Interviewer: A tyrosine on one of the target's strands meets several side chains of our starting minibinder. The target is a YdhG-like domain-containing protein from Actinomycetota.

Target sequence: MTDPTDPTAHDVPDDVRAFLDAVEGPTRRRDAQTLLALMRRVTGLPPELHGTIVGFGRYRYEYASGRSGEAPAAAFAPRRANSVVYLMDGTGAHADDLARLGPHRTGTGCLYLTNLAQVDLVVLEKVVADAYAALTAGTYGLRAREGGAAG

Starting binder: MSEKERELERLKRRFFELLDEIKKTPELKKAYRALKRIFERVERGELDFDPFEDMSEEIDVRKLLKMEMGMFMEMTMLLDQMMAIKKELSQ

Computed backbone of the complex, before any changes:
Amino acid sequence: MTDPTDPTAHDVPDDVRAFLDAVEGPTRRRDAQTLLALMRRVTGLPPELHGTIVGFGRYRYEYASGRSGEAPAAAFAPRRANSVVYLMDGTGAHADDLARLGPHRTGTGCLYLTNLAQVDLVVLEKVVADAYAALTAGTYGLRAREGGAAG
Amino acid sequence: MSEKERELERLKRRFFELLDEIKKTPELKKAYRALKRIFERVERGELDFDPFEDMSEEIDVRKLLKMEMGMFMEMTMLLDQMMAIKKELSQ
Repeated sequence: MTDPTDPTAHDVPDDVRAFLDAVEGPTRRRDAQTLLALMRRVTGLPPELHGTIVGFGRYRYEYASGRSGEAPAAAFAPRRANSVVYLMDGTGAHADDLARLGPHRTGTGCLYLTNLAQVDLVVLEKVVADAYAALTAGTYGLRAREGGAAG
Repeated sequence: MSEKERELERLKRRFFELLDEIKKTPELKKAYRALKRIFERVERGELDFDPFEDMSEEIDVRKLLKMEMGMFMEMTMLLDQMMAIKKELSQ
């Protein structure tokens, strides 16, 4: 099941491994392994499978009723046409870095990458690391001014 | 009821719990309508799209609080999970 000589395989749950092995297309499968390794490096955490989304870490938020929810602090999804990298602090927060990334498309919280060989992986790792740090710095849930790390 | 069908029902309950929170927030009326429409698409059997992408194209998230981004991410992950289960059940 796990290969102890593979540094990325040690903490990969069986369901995540099976999902990623079943991804169609060699580019998508290779890019998924690249993103897995990248996000494990950034977060220091094992992946978790949420449907077809591979998430790392969690941040908590509160809603007005006092109840709470959580979402992954870093995540990607292999899709047929592209890899999706989720930037839950908003892609606008990363505009300067994304201008240096190479070919991509963005939604407000999504980064779409057709082929990781075409982008600067050092820039991508910085973007993911910055988003992860922003999301884990404090509790989201009171207001932006109260839920931020500084304050 | 199968284990997958029970899981689908749990995901729906959580989705509607969050949708009710959004309904209570007047500033999020457009988000409420968008999420309802996306849920209806999933119920009709549209299973080959990214609900987070569709959501983010309809809402000006530049003005959202970080808490609201977390809610939207969780809700779209719930939809994605429901879509995955529905695909398995249709086989």

What surrounds that tyrosine?

Designer: It is the target's Tyr63, with Tyr61, Ser65 and Arg67 close by. The binder's fifth helix also lies against the target's His50, Gly51, Thr52 and Met88. Every structure and outcome here is computed, not measured. Each candidate is compared with the parent, the best design so far.

Interviewer: What does M67E+M71F do?

Designer: It is predicted to stabilize the complex and becomes the parent. The pose shifts, and binder residue 67, in the fourth helix, leaves target Tyr61 and Gly141 and only grazes Tyr63. Binder Phe71, in the fifth, lies against target Tyr61 and Arg67, whereas methionine met Tyr61 and Tyr63. A ring suits aromatic and arginine neighbors, though neither swap is isolated.

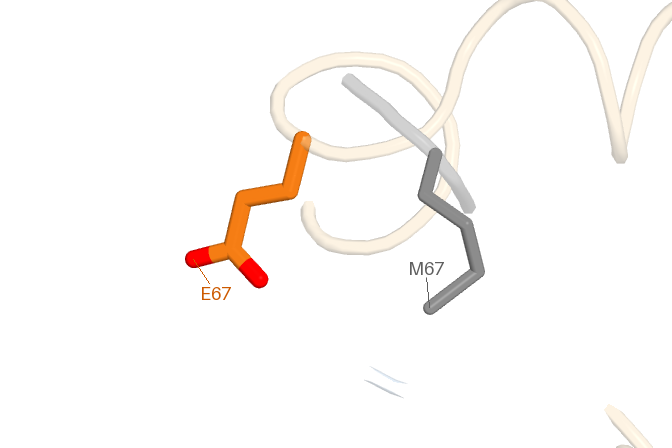
M67E, with no target residue near enough to draw; close-ups show old side chains gray, new ones orange and target residues blue. Each close-up shows one of several predicted models, with close polar atoms joined by dashes; the text follows the consensus of the predictions, so the two can differ.

Interviewer: And T25D+E67W?

Designer: Predicted affinity is lower, so the parent stays. Binder Trp67 packs against target Tyr61 and Tyr140 through Leu142, but the pose moves and binder loop residue 25 loses its hydrogen bond to target Arg67. The added packing may not repay those changes.

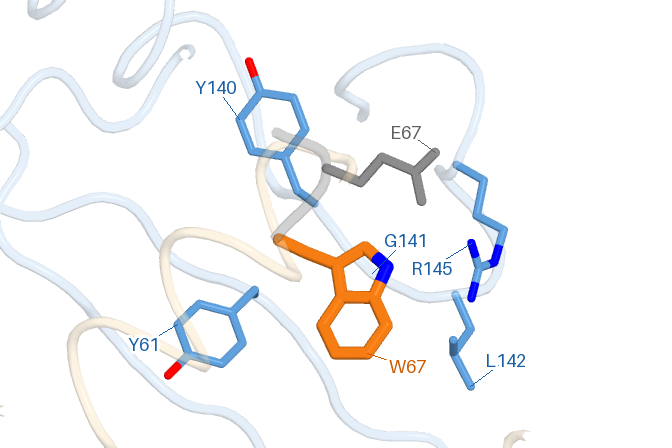
E67W with target Tyr61, Tyr140, Gly141 and Leu142.

Interviewer: How about M69I+D80Q?

Designer: It scores far below the parent. In a shifted pose, binder Ile69 keeps target Met88 but loses Thr108, Gly109 and the backbone hydrogen bond to Tyr63. Binder Asp80 hydrogen-bonds to target Thr52, including its backbone; glutamine loses that backbone bond. Branching at 69 or extra length at 80 could be responsible.

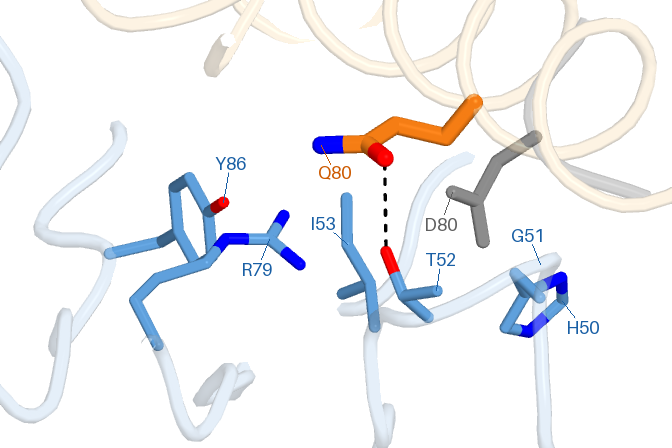
D80Q with target Gly51, Thr52 and Ile53.

Interviewer: What happens with F71M+M77E+D80E?

Designer: The trio is predicted to weaken binding greatly. Binder Glu80 keeps the bonds to target Thr52 and adds a salt bridge to Arg79. However, the pose shifts, binder Met71 loses target Arg67, and binder Glu77 loses target Ile53. A charge probably suits methionine's greasy spot by target Pro72 poorly.

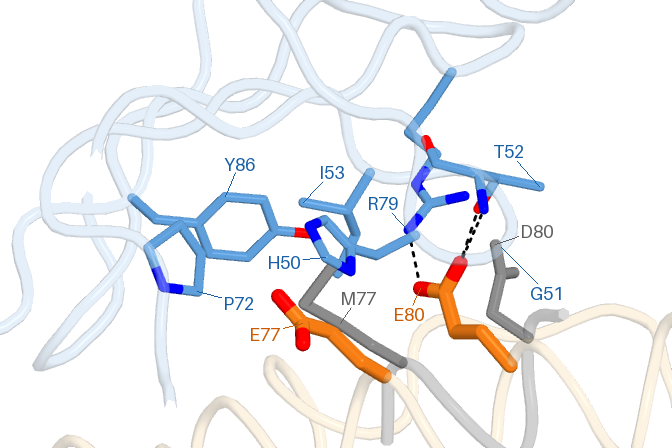
D80E and M77E with target His50, Thr52, Pro72 and Arg79.

Interviewer: And K66I+D80H?

Designer: It is predicted to bind more weakly. Binder residue 66 goes from brushing target Thr108 to packing there and on Met88 through Gly90. Binder His80, in an altered pose, still touches target Thr52 but without hydrogen bonds, a plausible cost.

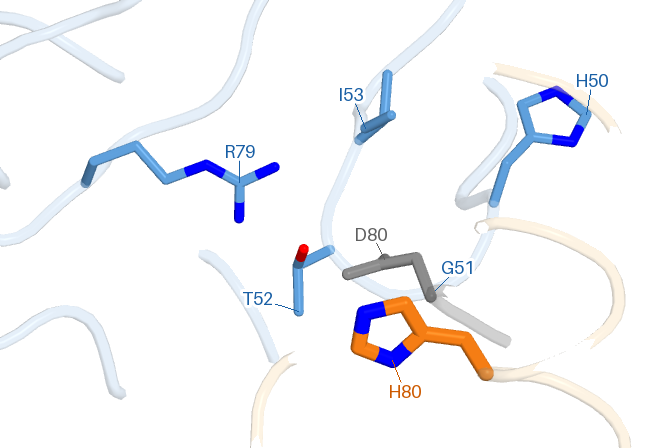
D80H with target Gly51 and Thr52.

Interviewer: What about K66R+G70R?

Designer: It falls far below the parent, with no reliable pose to read. In the parent, binder Gly70 makes a backbone hydrogen bond to target Tyr63, and that close approach may leave no room for a side chain.

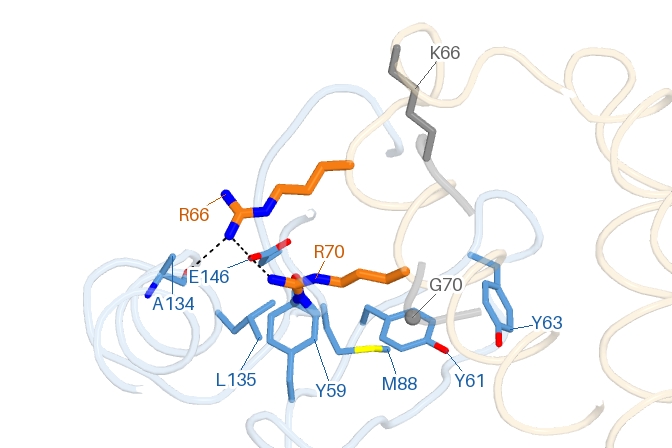
G70R and K66R with target Tyr59, Tyr61 and Tyr63.

Interviewer: And E21T+K66R+Q81E?

Designer: Predicted affinity is higher, making this the parent. In the binder's first helix, Thr21 adds a backbone hydrogen bond to target Arg67, which neighboring Ile22 now touches too. Binder Arg66 settles against target Thr108, while binder residue 81 stays on target His50. Credit cannot be divided, but arginine at 66 is evidently tolerated, casting suspicion on G70R in the previous candidate.

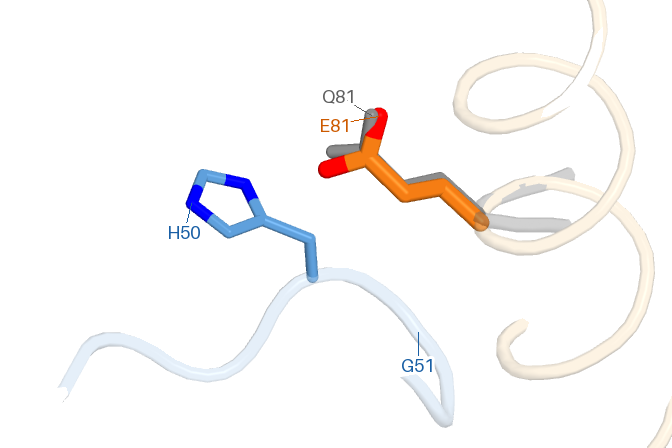
Q81E with target His50 and Gly51.

Interviewer: How does G70R+E74A fare?

Designer: It is predicted to destabilize the complex severely. Binder residue 70 trades its backbone bond to target Tyr63 for one to Tyr59, and binder Ala74 cannot hydrogen-bond to target Tyr61 as glutamate does. The displaced binder also loses the contacts of its Thr21 and Ile22 with target Arg67.

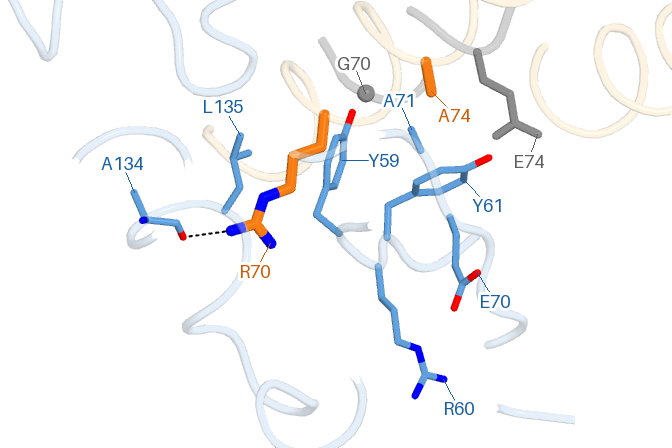
G70R and E74A with target Tyr59 and Tyr61.

Interviewer: And E67Y+E68Q?

Designer: Predicted affinity drops sharply. Binder Glu68, in a loop, packs on target Tyr63, hydrogen-bonds to Ser65 and forms a salt bridge with Arg67. Neutral glutamine holds none of these, suggesting the charge matters. Binder Tyr67 reaches target Tyr61, but the pose moves.

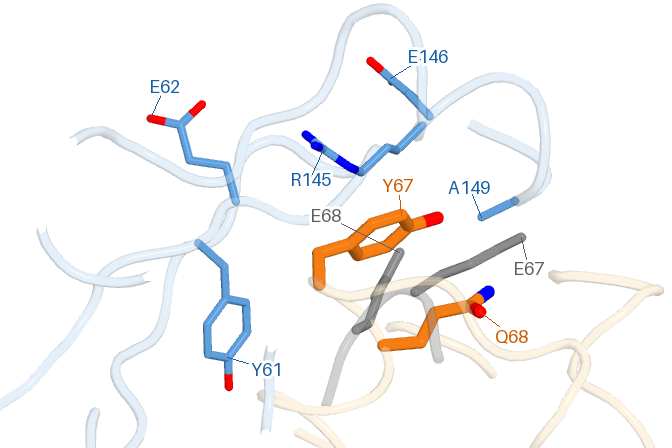
E67Y and E68Q with target Tyr61 and Glu62.

Interviewer: What does L65I+F71N give?

Designer: A score far below the parent's. Binder residue 65 still meets target Thr108, and binder Asn71 keeps target Tyr61 and Arg67 while adding Tyr63. The contacts explain little, though a small amide may cover these flat groups less well than a ring.

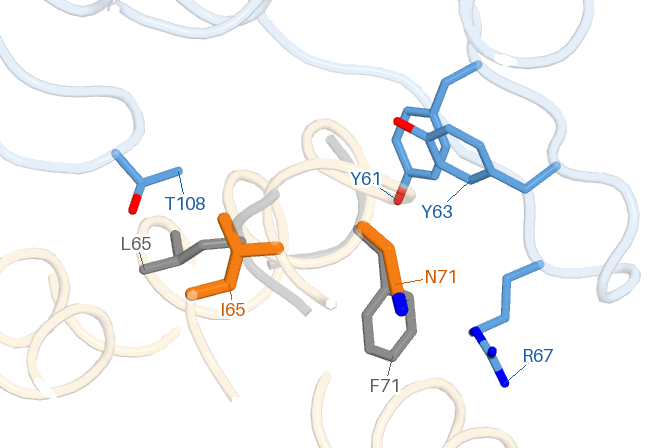
F71N and L65I with target Tyr61, Tyr63, Arg67 and Thr108.

Interviewer: And R66Y+E68D?

Designer: It is predicted to bind much more weakly. Binder Asp68 retains target Tyr63 and the Arg67 salt bridge but loses Ser65, perhaps being too short. Binder Tyr66 leaves target Thr108, as does binder Leu65, and merely skims target Tyr140.

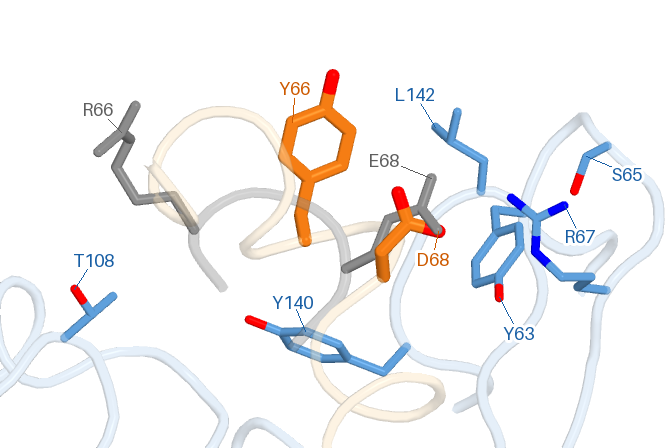
E68D and R66Y with target Tyr63, Ser65, Arg67 and Thr108.

Interviewer: What about L28F+G70A?

Designer: It scores far below the parent and yields no trustworthy pose. Binder Leu28, in the second helix, hardly touches target Arg67 in the parent, so I suspect position 70, where even a methyl group may crowd target Tyr63.

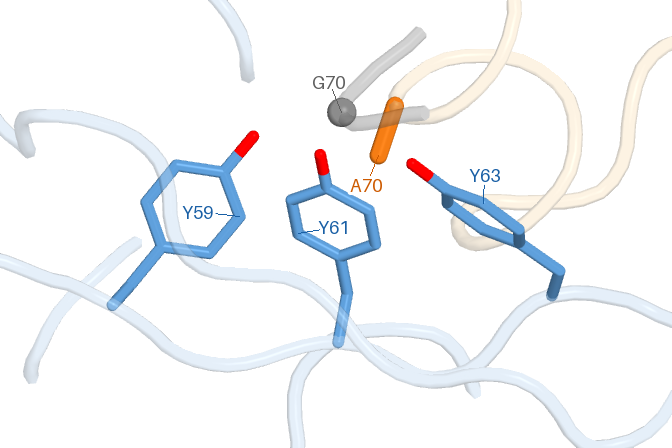
G70A with target Tyr59, Tyr61 and Tyr63.

Interviewer: And E68I+F71D?

Designer: The pair is predicted to destabilize the complex greatly, and the pose is uncertain. Isoleucine cannot make binder Glu68's polar bonds to target Ser65 and Arg67, and aspartate removes the ring that lies on target Tyr61.

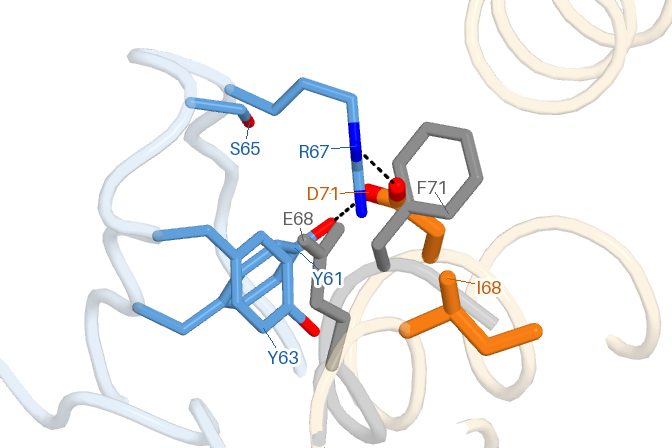
F71D and E68I with target Tyr61, Tyr63, Ser65 and Arg67.

Interviewer: How about E67Q+F71D?

Designer: Predicted affinity is far lower, again without a dependable pose. Binder Glu68 remains this time, and binder Glu67 has little contact to lose, so aspartate at 71 is the likelier cause, despite the positive target Arg67 nearby.

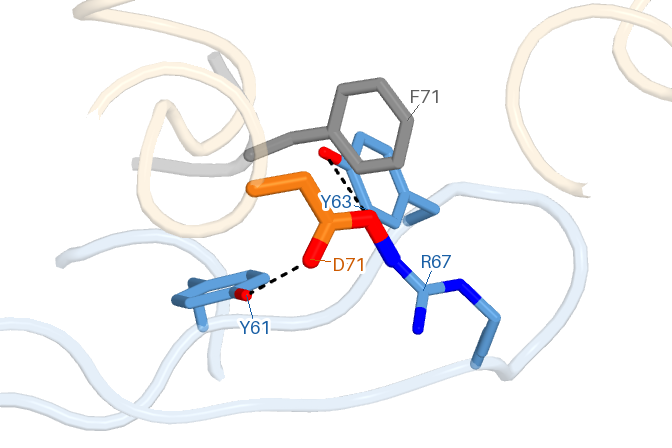
F71D with target Tyr61, Tyr63 and Arg67.

Interviewer: And L28W+E81N?

Designer: It is predicted to strengthen binding and takes over as parent. Binder Asn81 rests on target Gly51 instead of His50, and binder Glu74 adds packing against target Tyr61. Binder Trp28, like leucine, only grazes target Arg67. These small changes don't clearly explain the gain.

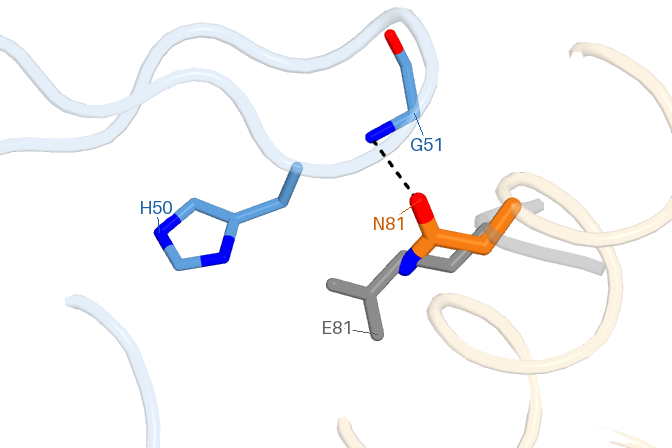
E81N with target His50 and Gly51.

Interviewer: What does F16K+N81E do?

Designer: It scores far below the parent. Binder Glu81 leaves target Gly51 for a salt bridge with Arg79 and a hydrogen bond to Tyr86, but the pose shifts and binder Glu74 loses its packing on target Tyr61. Binder residue 16 has no lasting target contact either way. Since an earlier parent carries Glu81, lysine may be disturbing the binder's own fold.

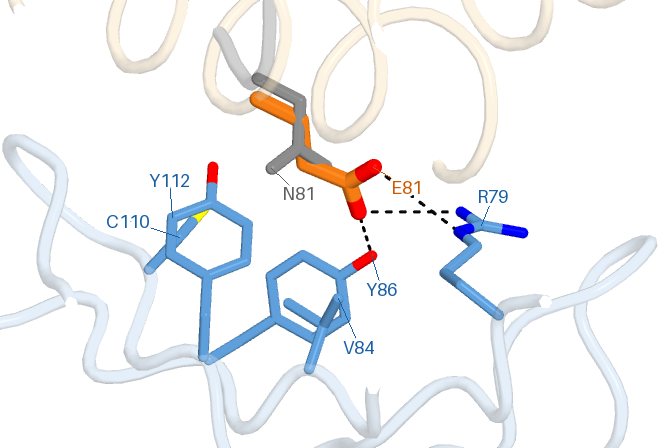
N81E with target Arg79 and Tyr86.

Interviewer: Which design comes out best?

Designer: The one carrying E21T+L28W+K66R+M67E+M71F+Q81N. It scores far above the start, with a confidently predicted interface.

Final binder: MSEKERELERLKRRFFELLDTIKKTPEWKKAYRALKRIFERVERGELDFDPFEDMSEEIDVRKLLREEMGFFMEMTMLLDNMMAIKKELSQ

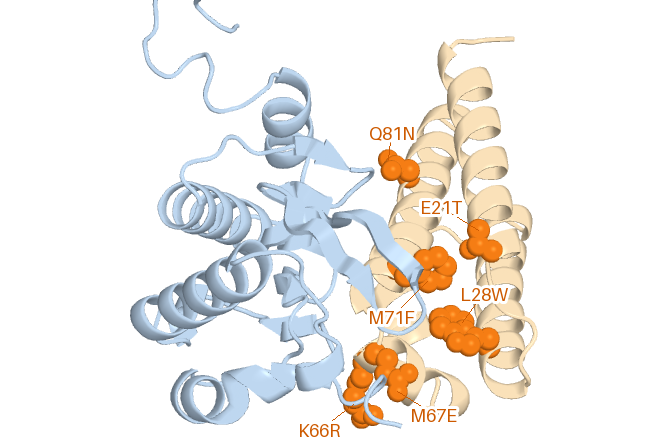
The final complex, with the target pale blue, the binder pale orange and side chains that differ from the start as orange spheres.

Interviewer: So what does this target want?

Designer: The predictions favor a close fit of binder residues 68 to 74 against target Tyr61, Tyr63, Ser65 and Arg67. That means glutamate at 68 for charge and reach, glycine at 70 for backbone approach, an aromatic ring at 71, and glutamate at 74 to hydrogen-bond with target Tyr61. Binder Leu65, Met69, Met73 and Met77 supply hydrophobic packing on target Thr108, Met88, Ile53 and Pro72. Further out, binder Asp48 pairs with target Arg80, and binder Asn81 rests on target Gly51. Aspartate at 80 is worth keeping, although it is not among the final design's main contacts.

Swaps always come in groups, so these preferences are inferences. The predictions argue against any side chain at 70, small polar residues at 71, a shortened or neutral 68, and bulky rings at 67. Added contacts often accompany lower predicted affinity when the pose shifts.